Reading a minibinder interface against a durum wheat DJ-1/PfpI protein

A methionine on a strand of the target, a DJ-1/PfpI domain-containing protein from durum wheat (Triticum turgidum subsp. durum), lies amid a cluster of binder side chains. The 69-residue starting binder pairs its first strand with that stretch and also rests against neighboring helices. All structures here are computer models, and every binding effect is predicted from them, not measured.

Target sequence: MEFALALVEQLYGKEKVEQIAKPMLVRYECGYSMKEVNSVEWHCSGTPKVLLPLANGIEEMEAIILVDALRRAKADVVVASIEGGVEITARYGTRIVADVMLGEAADRAPFDLIIVPGGMPGAKTLGGCEQLVALLKKQAEANRPYGAIGAATAHVLEPHGLLKVRADREGDDVRIHGRAAHGR

Starting binder: MTITASTYEVTYDGKDYDLDVFKNSDGEILFFILKEAGGPPEDAILGIPNPELDTLEDQVFLKLFEINN

Modelled complex:
């Protein structure tokens, strides 16, 4: 650490060293710690199949980041629109073309994971979609993983009883924030 | 193929956070979800791993540093 900062100072000067060093100093001073409290595994035969539903007004960065990360991990991500067509307009104006409509995506169930993006009003629209809620309830009943990010936790999962919390210090169930429920 | 979801309790500058980390079977982080403990669900933040950082601890620390500074 100290050697690397000396090299940065020689190459880029003192101001650059201070920009790099500030996070390191904050880390030392702020009492940063991390403790794993639960871990759950899902075993997929072959390629994991993931459903990502979209509505007008979802948060486009959340949707795009999820698709990108999951496809880089070689998951089969099905992006599905709940609107009247495959094109949706996200919260800040980005137009996203889904792969299919939700009704067609439902014919491809079961999914190894269902994850719902946030953003308003998109999350509220998703929470009012009876077909999506039915898929999520089936996912929960089958103890298959599902989740939500940001506003979708409050507008999709919570109103339909899909947020599950168990007090368990012996590792029975997991609790999530942003709110993928975990299962076996 | 295996997907692993790990839940962590994180403390940063006296604040507690809940962290969920999703990994593939090779142990690569796919994404993580971070939220201040006791906060509203809509405050949850989606994070993607920075490939220049080697550890989960570094990934999460820098995200928390950005949020709090």
């Amino acid at each position: 650490m100290e050697f690397a900062l000396a090299l940065v100072e020689q190459l880029y000067g003192k101001e650059k060293v201070e920009q790099i060093a500030k996070p390191m100093l904050v880390r030392y001073e702020c009492g940063y710690s991390m403790k794993e409290v639960n871990s759950v595994e899902w075993h997929c035969s072959g390629t994991p199949k993931v459903l990502l539903p979209l509505a007008n007004g979802i948060e486009e960065m959340e949707a795009i980041i999820l698709v990108d990360a999951l496809r880089r991990a070689k998951a089969d991500v099905v992006v599905a629109s709940i609107e009247g067509g495959v094109e949706i307009t996200a919260r800040y104006g980005t137009r996203i073309v889904a792969d299919v409509m939700l009704g067609e995506a439902a014919d491809r169930a079961p999914f190894d994971l269902i994850i719902v993006p946030g953003g308003m009003p998109g999350a509220k629209t998703l929470g009012g979609c009876e077909q999506l809620v039915a898929l999520l309830k089936k996912q929960a009943e089958a103890n298959r993983p599902y989740g939500a990010i940001g506003a979708a936790t409050a507008h999709v999962l919570e109103p339909h009883g899909l947020l599950k919390v168990r007090a368990d210090r012996e590792g029975d169930d997991v609790r999530i924030h942003g709110r993928a429920a975990h299962g076996r | 193929m295996t997907i692993t979801a790990s839940t962590y309790e994180v403390t940063y500058d006296g604040k507690d956070y809940d962290l969920d980390v999703f990994k593939n079977s090779d142990g690569e982080i796919l994404f993580f979800i971070l939220k201040e403990a006791g906060g509203p669900p809509e405050d949850a933040i989606l994070g993607i791993p920075n490939p220049e950082l080697d550890t989960l601890e570094d990934q999460v620390f820098l995200k928390l540093f950005e949020i709090n500074n």

Each variant is made from the template, the best design so far. Substitutions always refer to the binder.

Variant 1 is F31E/L62P. Binder F31, on the third strand, touches target L66, while helical L62 grazes target P23. How should it rank against the template in predicted binding?

Result: Below it. The model cannot place the binder reliably. A charge facing leucine and a proline inside a helix are both plausible causes.

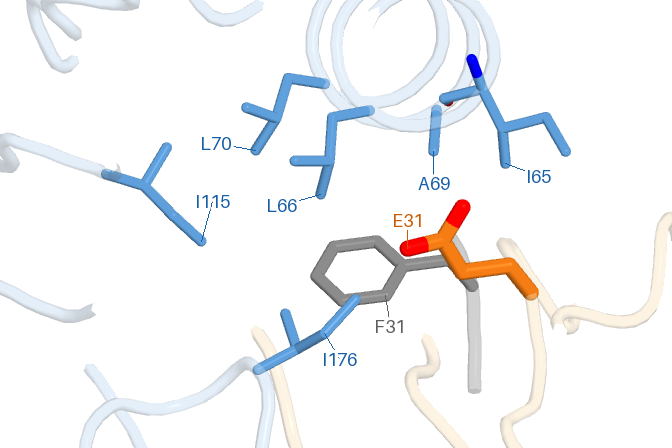
F31E near target L66, A69 and L70, with the old side chain gray, the new one orange and target residues blue. Here and below, any dashes link polar atoms that lie close in one sampled model; the text goes by what most predictions agree on, which may be fewer bonds.

Variant 2 is M1K/K35L. Binder M1 makes a backbone hydrogen bond with target C44 and touches target P48; K35 has no steady partner. Would the pair be expected to help or hurt?

Result: Neither, really. K1 keeps the backbone bond and now touches target G46, while L35 finds no lasting contact. Backbone pairing probably lets the first position tolerate this change.

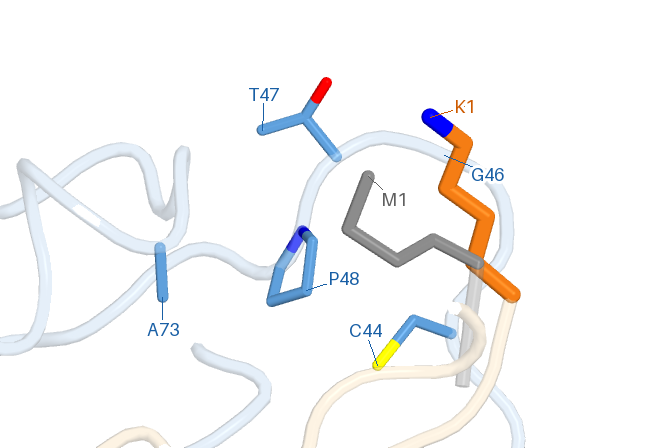
M1K near target C44, G46 and P48.

Variant 3 is F31Y/E42P, altering the binder ring against target L66 and a loop glutamate against target A151. What does it do to predicted binding?

Result: It impairs binding, leaving no dependable pose. The tyrosine hydroxyl may suit a nonpolar surface poorly, or the proline may distort the loop.

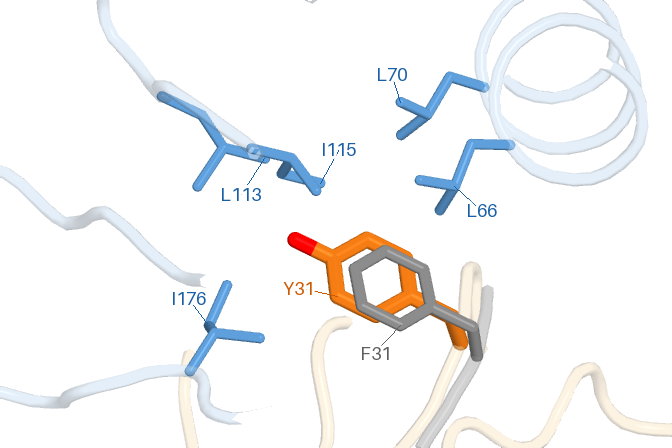
F31Y near target L66, L70 and I115.

Variant 4 is F31W/L46M. Binder F31 meets target L66, and L46, on the fourth strand, lies against target E62, I65, L66 and I149. Where should it rank in predicted binding?

Result: Above the template, which it replaces. The pose shifts, and W31 covers target L66, A69 and L70, while M46 keeps the leucine's partners. A broader ring and a flexible neighbor probably fit this hydrophobic helix face better, though neither can be credited alone.

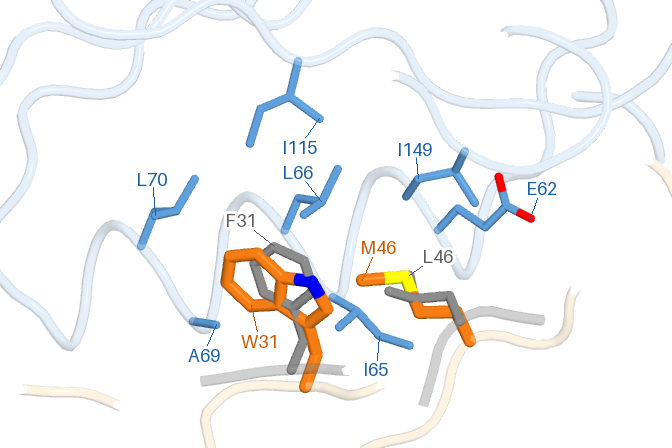
F31W/L46M against target E62, I65, L66, A69, L70 and I149.

Variant 5 is S6Y/F65M. Binder S6, on the first strand, hydrogen bonds to target S39, and helical F65 touches target V26. Would the model have this help or hurt?

Result: Neither, so the template stays. Y6 trades the hydrogen bond for packing against target E36 and S39, and M65 has no steady contact. Either these interactions are minor or the gains and losses cancel.

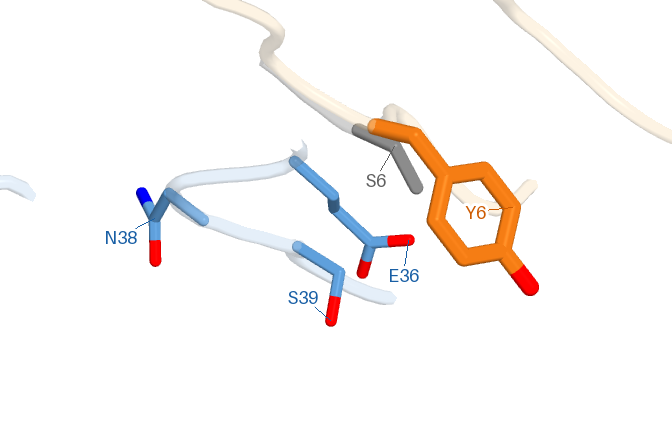
S6Y beside target E36, N38 and S39.

Variant 6 is T7H/Y12L, both on the first strand. Binder T7 pairs its backbone with target V37 and N38 and leans on V37; Y12 touches target C30 and Y32. What happens to modelled binding?

Result: It is essentially unchanged. Both new residues keep the old partners, suggesting that these contacts do not require a particular side chain.

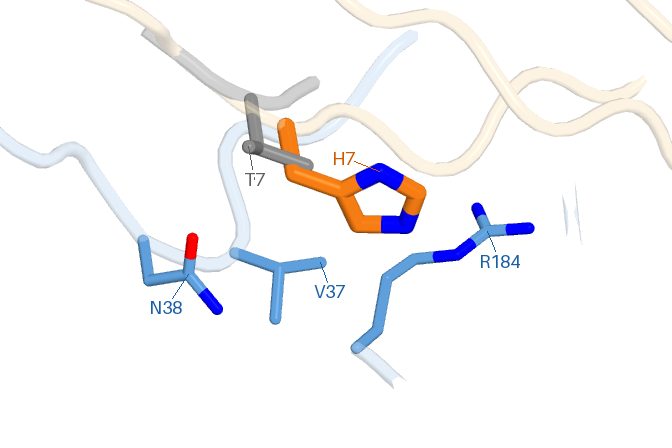
T7H beside target V37 and N38.

Variant 7 is D18N/M46Y. Binder D18, on the second strand, only brushes target R184, whereas M46 nestles among target E62, I65, L66 and I149. How should its predicted binding rank?

Result: Far below the template, with no reliable placement. A rigid, hydroxyl-bearing ring may not fit a space that accepts leucine and methionine, although the lost charge at binder position 18 could contribute.

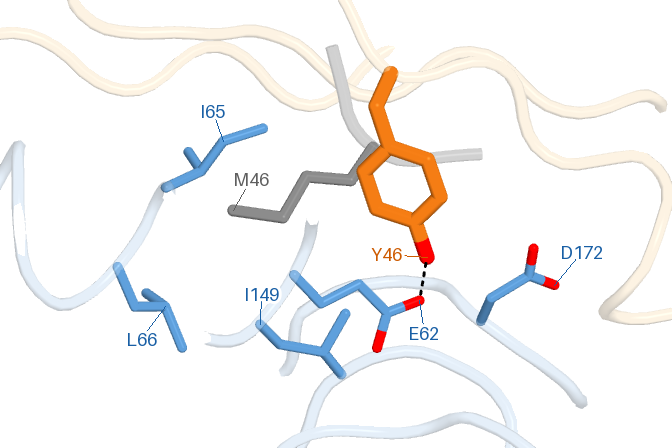
M46Y among target E62, I65, L66 and I149.

Variant 8 is T7V/F22Y. Binder T7 pairs with target V37 and N38, and F22, on the second strand, skims target R179. Should we expect help or harm?

Result: Neither. V7 keeps the backbone bonds and rests against both partners, while Y22 only grazes target G178, R179 and A180. Threonine, histidine and valine all serve at position 7, so its backbone likely does most of the work.

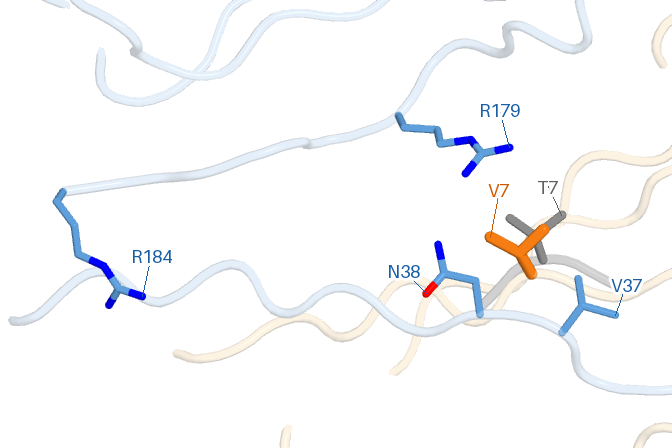
T7V near target V37, N38 and R179.

Variant 9 is A5V/T11D. On the first strand, binder A5 and T11 make backbone hydrogen bonds with target V40 and S33, respectively. What is the predicted effect on binding?

Result: Binding is enhanced, and this becomes the template. Both bonds persist, binder D13 switches its backbone bond from target C30 to G31, and binder D58 and F61 reach target M24. Valine favors strands and may steady the pairing, but the substituted residues' own contacts do not explain the gain.

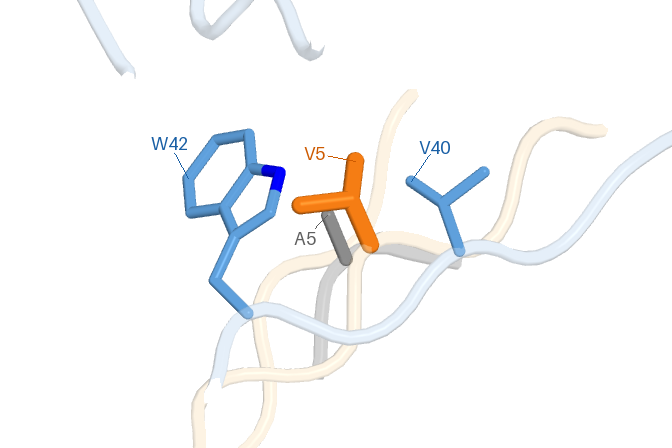
A5V beside target V40 and W42.

Variant 10 is T4Y/D11L. Binder T4 touches target E41, and D11 pairs with target S33. Where should it stand in computed binding?

Result: Below the template. The new residues keep those contacts, but the binder's S6 moves its hydrogen bond from target S39 to E36, and its D58 and F61 leave target M24. Position 11 may prefer a small polar side chain, though T4Y could equally be responsible.

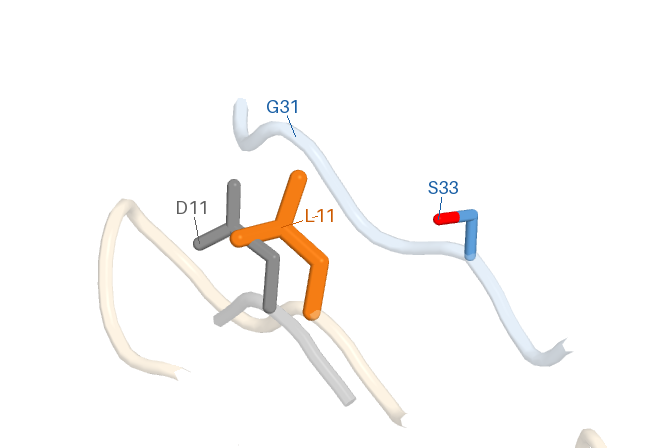
D11L beside target G31 and S33.

Variant 11 is D13K/E52D, both in loops. Binder D13 touches target C30 and bonds to the backbone of target G31; E52 has no steady partner. Is this predicted to help or hurt?

Result: Neither, really. K13 keeps the same contacts despite the reversed charge. D52 forms a salt bridge with target K16 and touches target I20, but a bridge at the rim may gain little over contact with water.

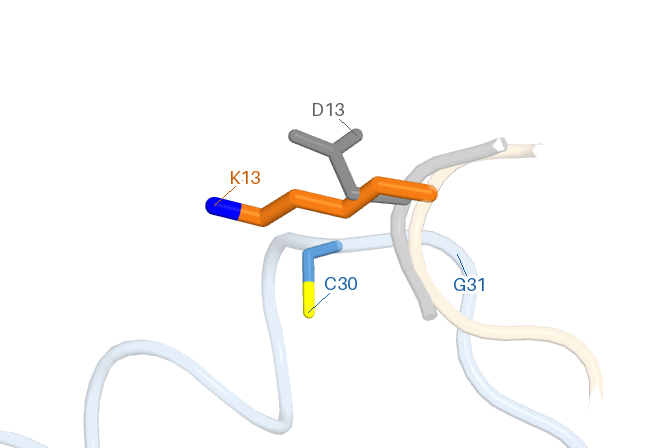
D13K beside target C30 and G31.

Variant 12 is E52F/F65Y. Binder E52 lacks a lasting contact, and F65 now rests on target P23. What does the pair do to predicted binding?

Result: It impairs binding severely. F52 reaches target A4, V8, I20 and M61, and Y65 touches target P23 and V26. However, binder E42 loses target A151 and binder M46 loses target L66, so the new patch may pull the binder from a better seat.

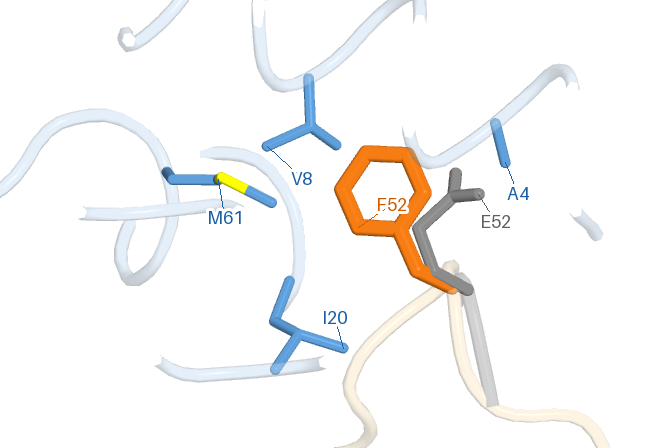
E52F near target A4, V8, I20 and M61, with the old binder laid onto the new pose.

Variant 13 is M1V/F61D. Binder M1 pairs with target C44 and touches P48, A73 and A75. The binder's helical F61 lies against target M24, R27, C30 and Y32, and hydrogen bonds to Y32 through its backbone. How should this rank in predicted binding?

Result: Far below the template. V1 keeps target C44 and P48 but exchanges the alanines for K74. D61 forms a salt bridge with target R27 and still touches Y32, losing the rest. The bridge probably cannot replace aromatic packing, though the shorter residue at position 1 may also cost something.

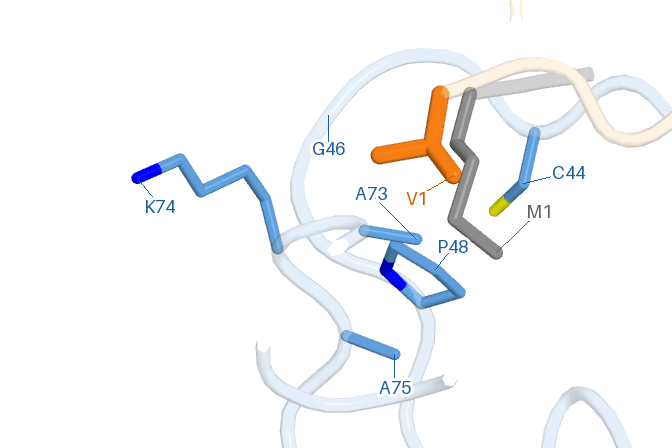
M1V near target C44, P48, A73, K74 and A75.

Variant 14 is L30M/P41Y. Binder L30, on the third strand, touches target A69, and loop residue P41 touches target T153 and A154. Would these be expected to help or hurt?

Result: Help, making this the template. M30 adds target L70 and Y41 adds target L163, both keeping the old partners. Each longer side chain reaches another leucine, so extra hydrophobic burial is a likely reason, though their shares are unknown.

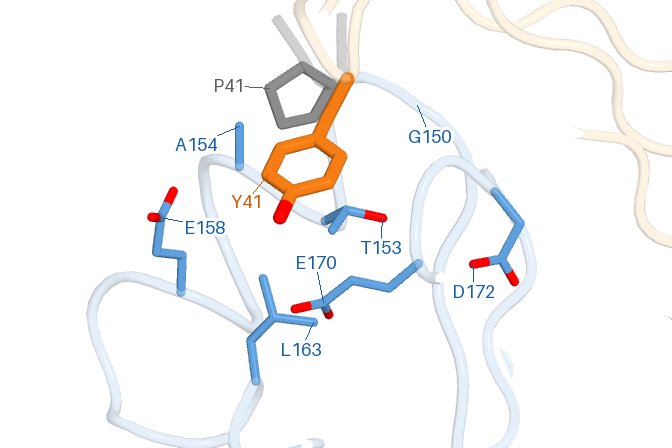
P41Y near target T153, A154 and L163.

Variant 15 is V10L/Y41R. Binder V10, on the first strand, contacts target Y32 and M34, and Y41 covers target T153, A154 and L163. What happens to computed binding?

Result: It is impaired. L10 loses target Y32, while R41 loses target A154 and gains a salt bridge with target E158. The charge pair apparently fails to repay the lost packing or leucine's weaker preference for strands.

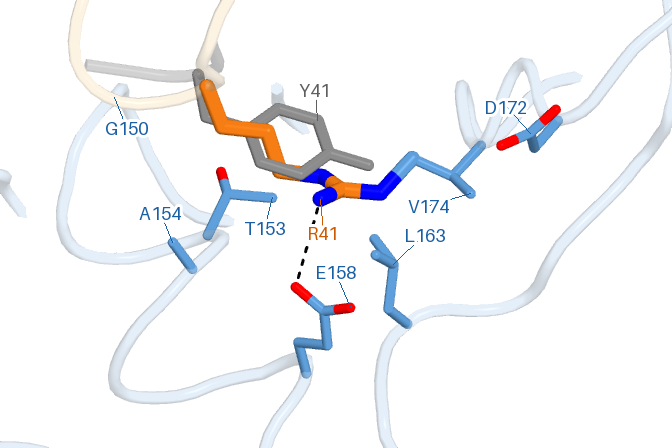
Y41R near target T153, A154, E158 and L163.

Variant 16 is I3E/F61Y. Binder I3 pairs with target W42 and leans on its ring. Binder F61 contacts target V26, R27 and Y32. Where should it fall in predicted binding?

Result: Far below the template. The pose shifts, and Y61 hydrogen bonds to the backbone of target P23 and R27 but leaves V26. E3 keeps target W42 and adds C44 and P48, while binder M1 loses its pairing with target C44. Charge in this nonpolar spot may fray the strand, or the hydroxyl may displace the helix.

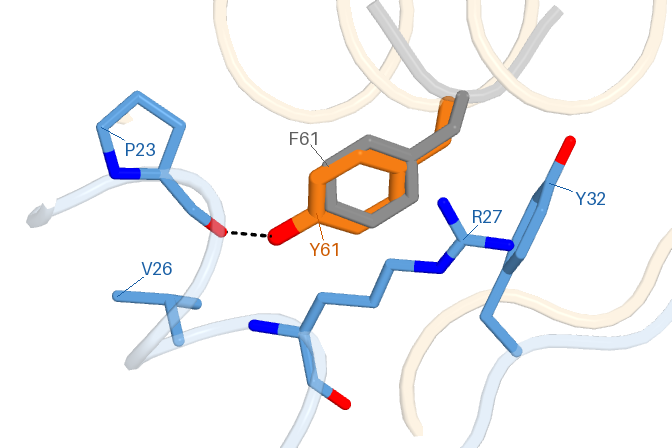
F61Y near target P23, V26, R27 and Y32, with the old binder laid onto the new pose.

Variant 17 is T2H/T7V. Binder T2 touches target E41 and hydrogen bonds to target H43; T7 pairs with target V37 and N38. Is help or harm predicted?

Result: Neither, so the template stays. H2 retains only packing against target H43, and V7 again preserves the backbone bonds. The side-chain hydrogen bond at position 2 seems dispensable.

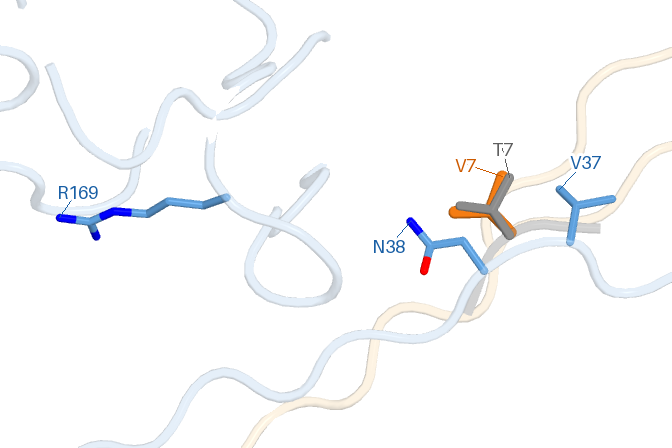
T7V near target V37, N38 and R169.

The best design overall is variant 14, carrying A5V/T11D/L30M/F31W/P41Y/L46M. Its predicted binding is far better than that of the starting binder, and its interface is modelled with confidence.

Final binder: MTITVSTYEVDYDGKDYDLDVFKNSDGEIMWFILKEAGGPYEDAIMGIPNPELDTLEDQVFLKLFEINN

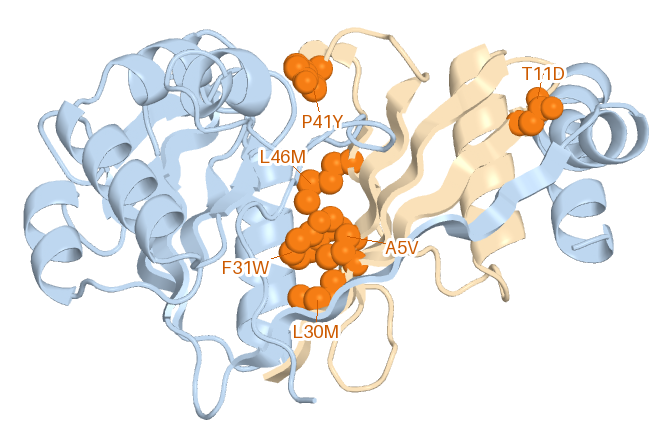
The whole final complex, with the target pale blue, the binder pale orange and side chains that differ from the start as orange spheres.

The predictions favor a binder whose first strand pairs along the target from G31 to C44, with binder Y8, V10 and L56 gathered around target M34. Side chains can vary at binder positions 2, 6, 7, 12 and 13, while the best design has isoleucine at 3, valine at 5 and aspartate at 11.

Beyond the strand, they favor hydrophobic coverage: binder M30 and W31 over target A69 and L70, flexible M46 beside target I65, L66 and I149, aromatic Y41 toward target L163, and F61 against target V26, R27 and Y32. Since substitutions come in pairs, the cautions are inferences: avoid charge or a hydroxyl at binder positions 31 and 61, charge at 3, tyrosine at 46, phenylalanine at 52, proline at 42 or 62, and trading good packing for a salt bridge.